# Fitting a nanobody to prefoldin subunit 2

The nanobody covered the sides of two helices and a neighbouring patch of strand and loop on its target, prefoldin subunit 2 from a fungus (Fungi incertae sedis). This surface mixed hydrophobic side chains with polar and charged ones. All structures and effects on binding described here were computed, not measured.

Target sequence: MSQNDIVKEFNAYKQELQGLASKAGELEMEIEEHKLVIDTIKPMEPERTCFRLINGVLVERTVKEVLPALEANLEGISKIISVIMEQYKKKETEFIEFQKKNKIRDGQINQS

Starting nanobody: EVQLVESGGGLVQAGGSLRLSCVASGIIFSNTFMAWYRQPPGNERDWVATIWRSIIAYADSVKGRFTVSRDNAKNTLYLQMNSLEPEDTATYYCWDGRRMIWGQGTLVTVSS

The predicted pose of the binder on its target:
């Protein structure tokens, strides 16, 4: 493997790991937002009206309609985060092995 | 009006395959999460799989047998179901996480 190939692959690993971390962070924020809304509306009367903006149109909903929908979203988001974390761990392990095989130490390769 | 329409359900023998489609009408699929759920007869709706961007999470019970894909040009979400078992018998629903809407469902019956 040429020196240029090693630098390219090193940077590719770093970009992928950063991308996975960024995606997990986005979804954690989505989870926090969903939980906040759930905590706010959960004690309200089930028939109480909530309005939502969908594609520029204000859509009327009730608490009993919105609450299960938010919980379904939380379920799906949480599962995707689990997959991202598995991918991150696998890629991190590959990166460590790549560095060992090419005798790379921290700080030896400039990032481009 | 925004709608999700599932199709492709039917009667199939154990070990068989089906491909379900979920077509959005009146909307363009966003790059947000979508999901497949299923409701076995007399039971509650169970999570099957979620897709967010290029990342897919599957329920353990379907992992390795079911594959989710998305065709943004056709506004269609797919569920390819292989090695079907009688326990997969259910009405399958498409879920749009951004708009928080369900499709009408398509019935899959797997006979022994």
């Amino acid at each position: 493997m040429s020196q240029n190939d090693i630098v390219k692959e090193f940077n590719a690993y770093k970009q992928e790991l950063q991308g996975l971390a960024s995606k997990a962070g986005e979804l954690e924020m989505e989870i926090e937002e969903h939980k906040l809304v759930i905590d706010t509306i959960k004690p309200m009367e089930p028939e109480r009206t909530c309005f939502r903006l969908i594609n520029g149109v204000l859509v009327e909903r009730t608490v009993k309609e919105v609450l299960p929908a938010l919980e379904a979203n939380l379920e799906g988001i949480s599962k995707i985060i689990s997959v991202i974390m598995e991918q991150y761990k696998k890629k991190e392990t590959e990166f460590i092995e790549f560095q060992k095989k090419n005798k790379i130490r921290d700080g030896q390769i400039n990032q481009s | 009006e925004v709608q999700l329409v599932e199709s492709g359900g039917g009667l199939v023998q154990a070990g068989g395959s089906l491909r379900l489609s979920c077509v959005a009408s009146g909307i363009i699929f966003s790059n947000t999460f979508m999901a497949w759920y299923r409701q076995p007869p007399g039971n509650e709706r169970d999570w099957v799989a979620t897709i967010w961007r290029s990342i897919i999470a599957y329920a353990d019970s379907v992992k390795g047998r079911f594959t989710v894909s998305r065709d943004n040009a056709k506004n269609t979400l797919y569920l390819q179901m292989n090695s079907l078992e009688p326990e997969d018998t259910a009405t399958y629903y498409c879920w749009d996480g951004r708009r928080m809407i369900w499709g009408q469902g398509t019935l899959v019956t797997v006979s022994s």

Numbering is sequential along each chain, not by an antibody scheme, and residues are the binder's unless labelled as the target's.

In the starting model, CDR2 gathered around target I80, with R53 forming a salt bridge to target E26. CDR3 lay across target R52, I54, A69 and N73, while F33 of CDR1 rested against target N73 and I77. Each trial was made from, and compared with, the best design so far, called the reference.

## The helical face and the strand beside it

Trial 1 combined A to Y at position 57 with M to Y at position 100, and ranked far lower than the starting reference. A57 had rested against target K79 and I80, and M100 against target R52, A69, L70 and N73. The variant could not be placed reliably, so crowding by the rings was only a possible cause.

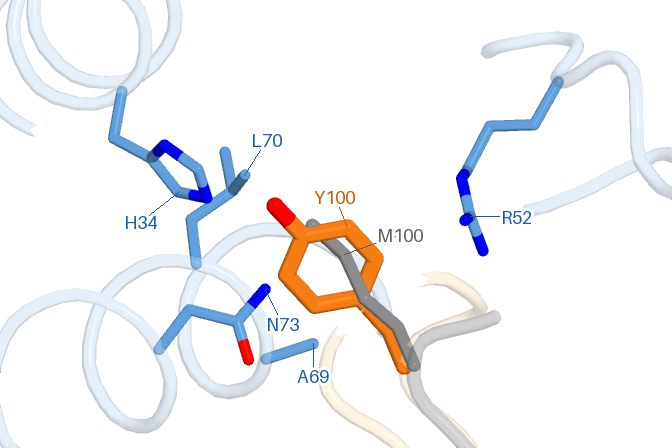
M to Y at position 100, overlaid on the earlier pose near target R52, L70 and N73, with the old side chain gray, the new one orange and target residues blue. Here and below, any dashes link polar atoms that lie close in one sampled model; the text counts only contacts that most of the models share.

In trial 2, I to S at position 27 and T to L at position 50 gave a far poorer predicted binder. I27 had only grazed target N55, whereas T50 had sat against target G76 and I80. Leucine may have needed more room beside the helix, but no dependable pose emerged to show it.

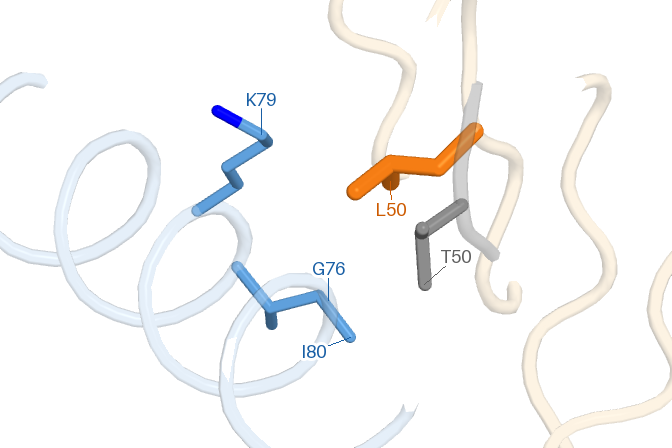
T to L at position 50, beside target G76, K79 and I80.

Trial 3, W to Y at position 52 with I to N at position 56, was predicted to destabilize the complex. Y52 kept tryptophan's contacts with target L27 and I80 but lost target K23, while position 56 stayed peripheral. The smaller ring plausibly covered this patch less well.

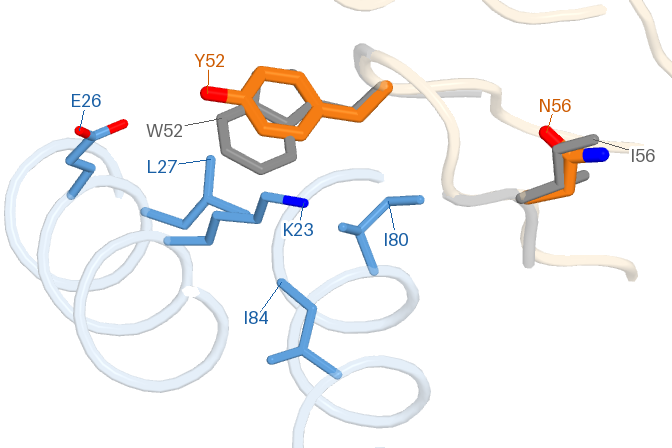
W to Y at position 52 and I to N at position 56, with target K23, L27 and I80.

R to S at position 53 and M to Q at position 100 made up trial 4, which ranked far lower. Serine could not keep the salt bridge to target E26, and glutamine brought an amide where methionine had met target A69 and L70. Either might have mattered, but the binding mode was uncertain.

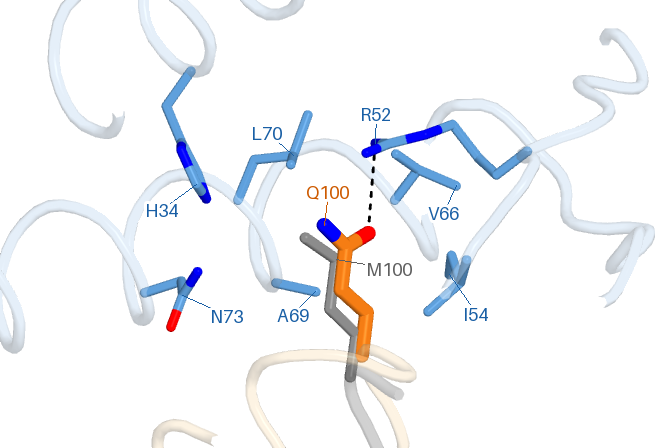
M to Q at position 100, among target R52, A69, L70 and N73.

Trial 5 paired R to E at position 53 with I to M at position 56 and ranked about level with the reference, which was retained. E53 formed a salt bridge with target K23 but sat near the like charge of target E26, arginine's former partner. One bridge seemingly stood in for the other, while M56 remained marginal.

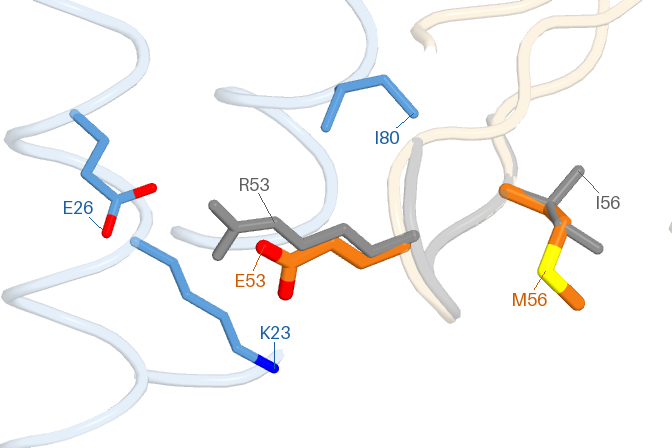
R to E at position 53 and I to M at position 56, with target K23, E26 and I80.

## The helix from target N73 to I80

Trial 6 introduced F to L at position 33 and G to N at position 97, producing a better predicted binder. L33 stayed against target I77 but gave up target N73. N97 kept glycine's backbone hydrogen bond to that asparagine and added packing and a second hydrogen bond. An amide, able to donate and accept such bonds, plausibly suited this polar spot. Both mutations entered the reference, their separate effects unknown.

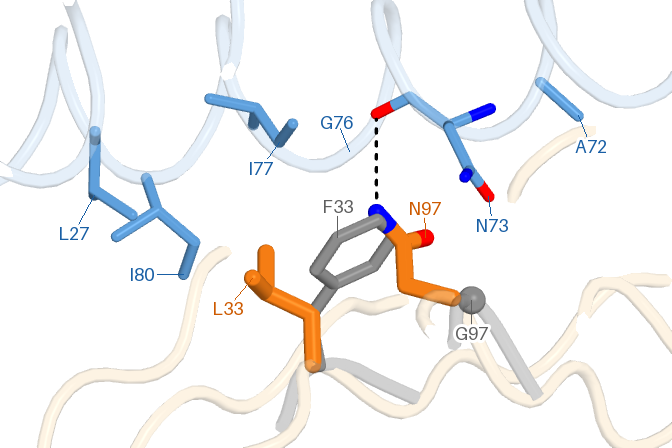
F to L at position 33 and G to N at position 97, near target N73, G76 and I77.

Trial 7 changed T to Y at position 50, W to Y at position 52, A to V at position 57 and I to D at position 101, and was predicted to destabilize the complex greatly. T50, W52 and A57 had all pressed against the helices, while I101 had merely brushed target R61. Extra bulk at 50 and 57 was a possible cause, though the variant had no reliable placement.

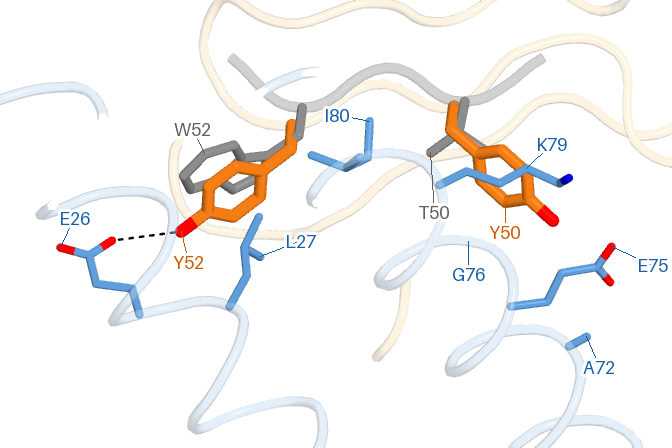
W to Y at position 52 and T to Y at position 50, with target L27, G76 and I80.

With W to F at position 52, A to Y at position 57, N to L at position 97 and R to S at position 98, trial 8 ranked far lower. Its pose was unresolved. Leucine could not reproduce N97's side-chain hydrogen bond to target N73, and phenylalanine offered less surface to target L27 and I80, but no single cause could be identified.

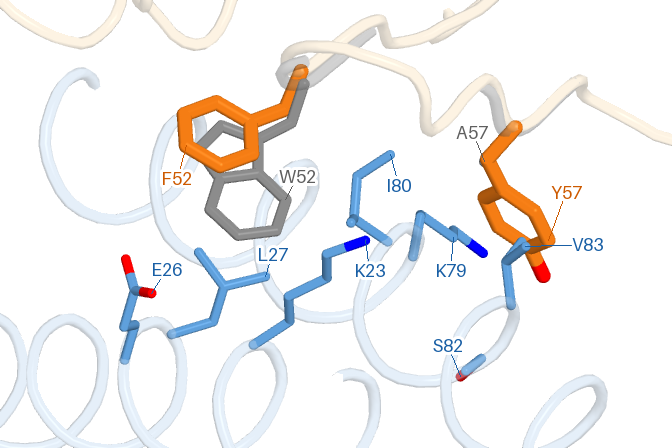
W to F at position 52 and A to Y at position 57, overlaid on the earlier pose near target L27, K79 and I80.

Trial 9 brought together T to W at position 50, I to Y at position 51, W to M at position 95 and N to L at position 97. It was a far poorer predicted binder, without a trustworthy pose. Two side chains that had hydrogen bonded to target N73 were gone, and tryptophan probably overfilled the space beside target G76.

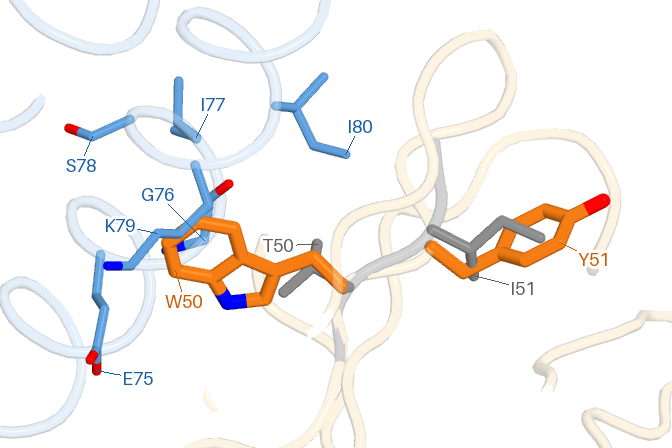
T to W at position 50 and I to Y at position 51, overlaid on the earlier pose by target G76, K79 and I80.

In trial 10, I to Y at position 56 and N to Y at position 97 lowered the ranking. Y56 stayed peripheral. Y97 reached target G76 and I77 but lost the side-chain hydrogen bond to target N73. Y37 and W47 also lost contacts with target E75, and T50 with target G76, suggesting that the new packing came at its neighbours' expense.

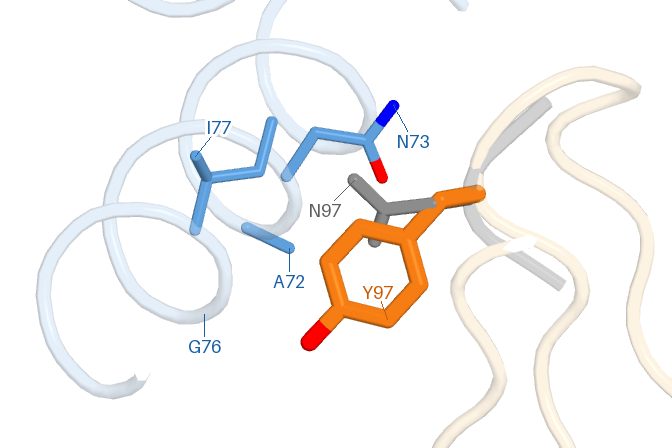
N to Y at position 97, beside target N73, G76 and I77.

## The charged flanks and the helices between them

Trial 11, S to D at position 54 with I to T at position 56, was predicted to stabilize the complex. S54 had lacked a steady partner, whereas D54 formed a salt bridge with target K23. T56, like isoleucine, only skimmed target I80 and V83, making the charge pair the likelier explanation. Both mutations were carried forward.

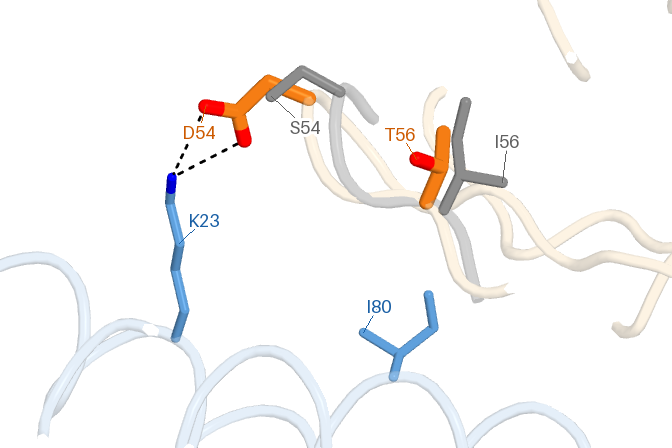
S to D at position 54 and I to T at position 56, with target K23 and I80.

I to D at position 28 and R to G at position 98 made trial 12 a poorer predicted binder. Position 28 had no steady contact before or after, and G98 made a backbone hydrogen bond to target R52, which arginine had only brushed in the reference. These contacts did not explain the decline.

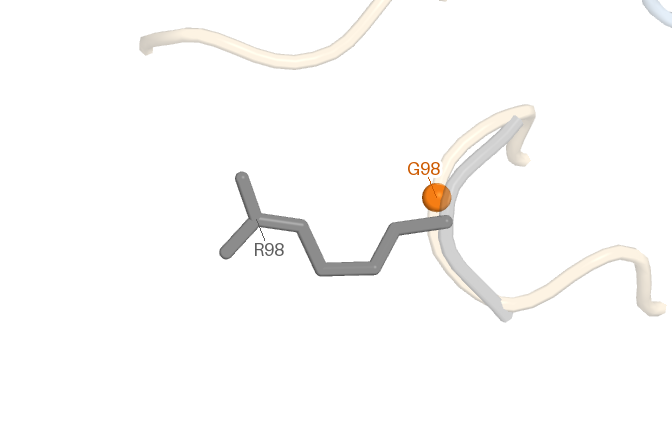
R to G at position 98, with no target residue near enough to draw.

Trial 13 changed A to D at position 57 and N to Q at position 97, and ranked far lower. Aspartate might have been expected to pair with target K79, alanine's neighbour, but no credible pose emerged. A charge in a snug site, or a longer amide beside target N73, could have spoiled the fit.

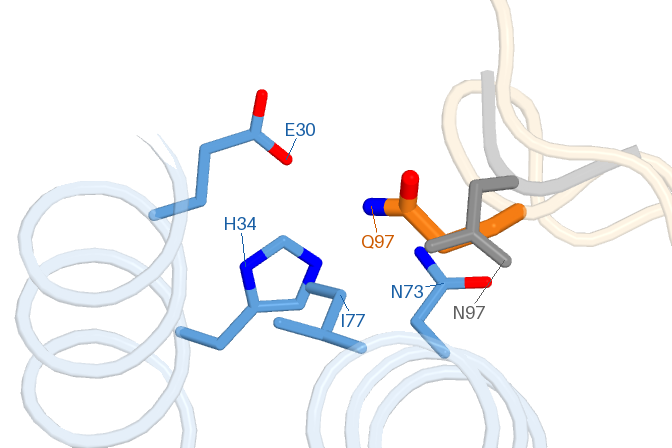
N to Q at position 97, overlaid on the earlier pose near target E30, H34 and N73.

Trial 14 combined I to T at position 27, L to W at position 33, T to I at position 50 and W to Y at position 52, and was predicted to destabilize the complex severely. W33 spread onto target N73 and I80, and Y52 hydrogen bonded to target E26. Despite these and other additions, Y37 and W47 lost target E75, and A57 lost target K79. The added bulk may have unseated the binder from that helix.

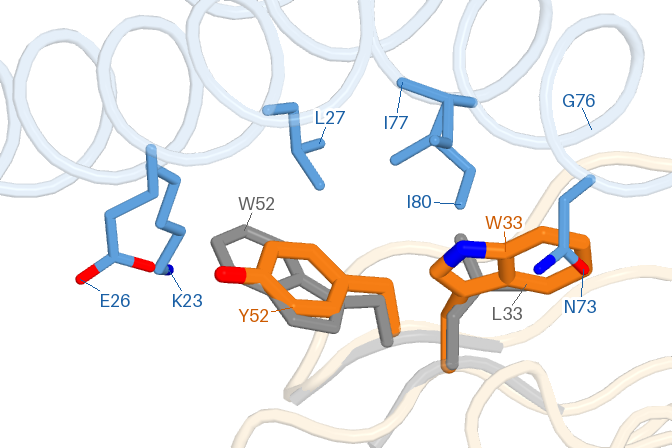
W to Y at position 52 and L to W at position 33, with target E26, L27, N73 and I80.

For trial 15, G to L at position 26 and N to Q at position 97 yielded a poorer predicted binder. L26 scarcely reached target N55. Q97 gained a hydrogen bond to target E30 but lost asparagine's bond to the backbone of target N73, so the extra methylene may have carried the amide past its more useful partner.

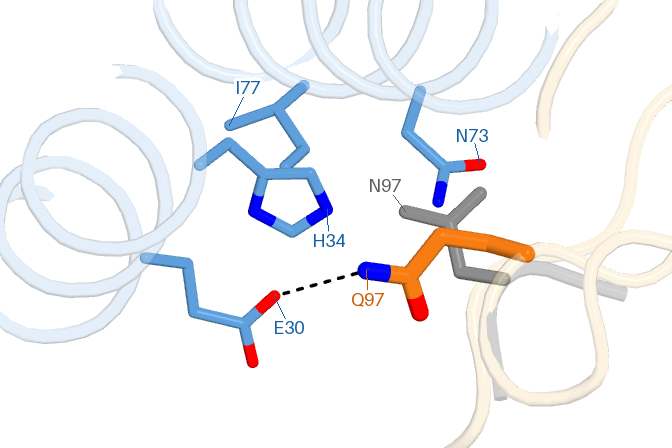
N to Q at position 97, among target E30, H34, N73 and I77.

## Around target R52, N73 and E26

Trial 16 changed I to D at position 28, R to G at position 98, R to S at position 99 and M to E at position 100. It ranked higher and became the reference. E100 exchanged methionine's packing for a salt bridge with target R52 and contact with target I54, while G98 and S99 touched the target only lightly.

This design differed from trial 12 only at 99 and 100, so that pair accounted for the turnaround. Adding an acid and removing a positive charge near target R52 plausibly improved the charge match.

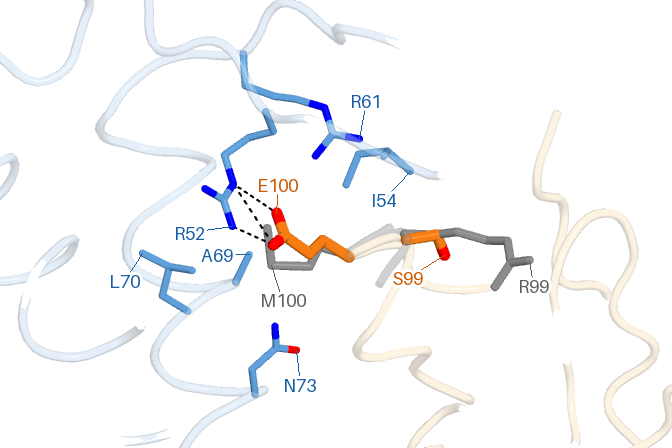
M to E at position 100 and R to S at position 99, near target R52, I54 and R61.

Trial 17, N to G at position 97 with E to M at position 100, was predicted to destabilize the complex. Methionine regained its original packing, and W95 and S99 picked up contacts. These apparently did not make up for losing the salt bridge to target R52 and the amide's hold on target N73.

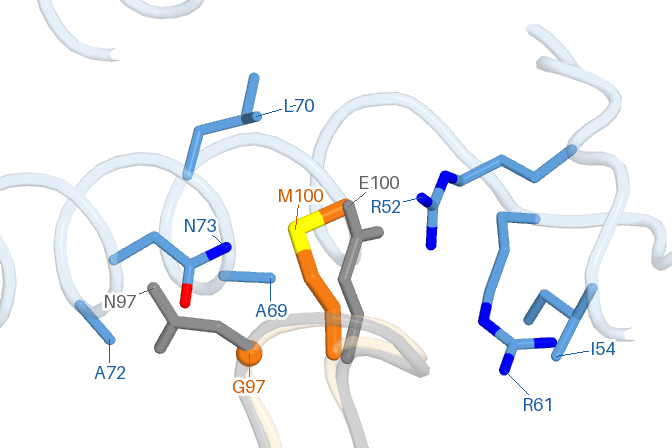
E to M at position 100 and N to G at position 97, with target R52, L70 and N73.

In trial 18, L to V at position 33 and N to R at position 97 gave a far poorer predicted binder. Valine may have fallen short of leucine's partners, target G76 and I77, and arginine may have been too long beside target N73. The pose was too uncertain to check either idea.

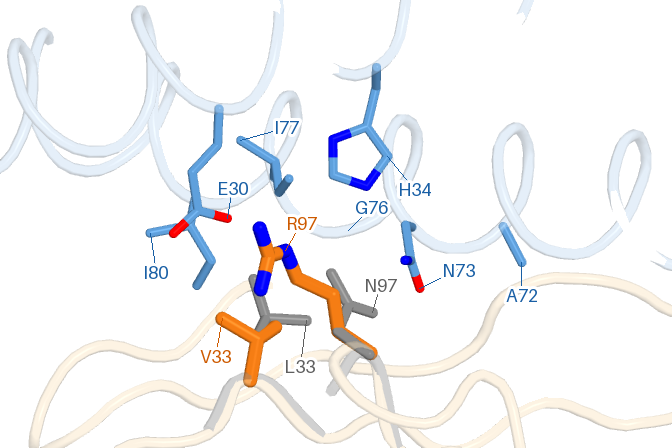
N to R at position 97 and L to V at position 33, overlaid on the earlier pose near target N73, G76 and I77.

Trial 19, F to I at position 29 with R to E at position 53, left the ranking essentially unchanged, and neither mutation was kept. Position 29 made no lasting contact. As in trial 5, position 53 switched its salt bridge from target E26 to target K23, apparently an even trade.

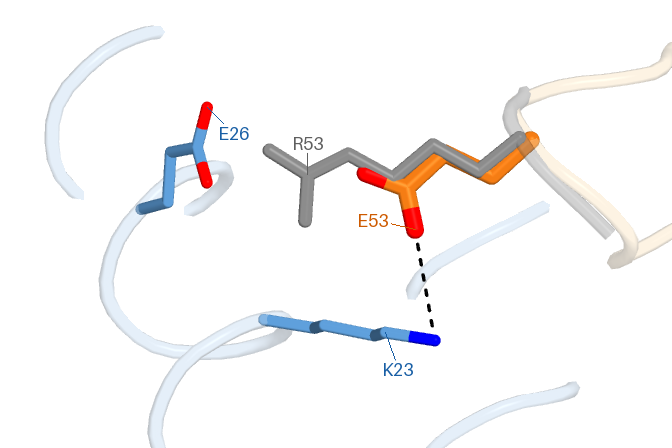
R to E at position 53, beside target K23 and E26.

## The whole interface

The best design came from trial 16 and ranked far higher than the start, with a confidently predicted interface. Its new residues were D28, L33, D54, T56, N97, G98, S99 and E100.

Final nanobody: EVQLVESGGGLVQAGGSLRLSCVASGIDFSNTLMAWYRQPPGNERDWVATIWRDITAYADSVKGRFTVSRDNAKNTLYLQMNSLEPEDTATYYCWDNGSEIWGQGTLVTVSS

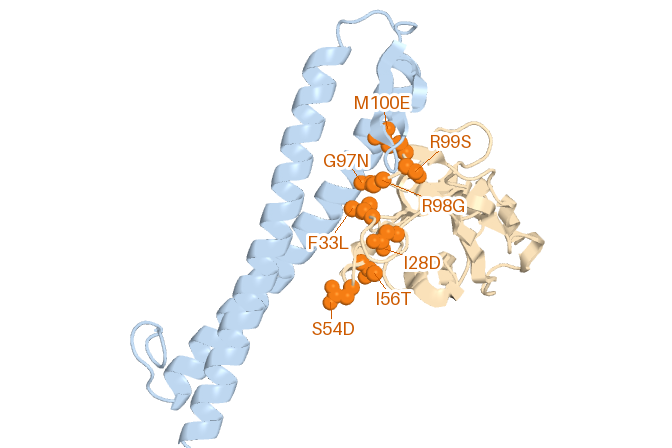
The final complex, with the target pale blue, the binder pale orange and side chains that differ from the start as orange spheres.

The predictions favored a hydrophobic centre, with L33 on target I77, W52 on target L27 and I80, and I55 on target I80, V83 and I84. Beside it, they favored hydrogen bonds from W95 and the short amide of N97 to target N73, and from framework Y37 to target E75. At the edges they favored acids facing basic residues: D54 with target K23 and E100 with target R52. Position 53 found a partner with either charge.

Because mutations came in groups, the cautions rest on recurring patterns. Designs ranked lower whenever W52 or N97 was replaced, and far lower whenever T50 or A57 gave way to something larger. The predictions therefore favored keeping that tryptophan and asparagine, leaving positions 50 and 57 small, and avoiding bulk that gained new contacts at the cost of those along target E75 to K79.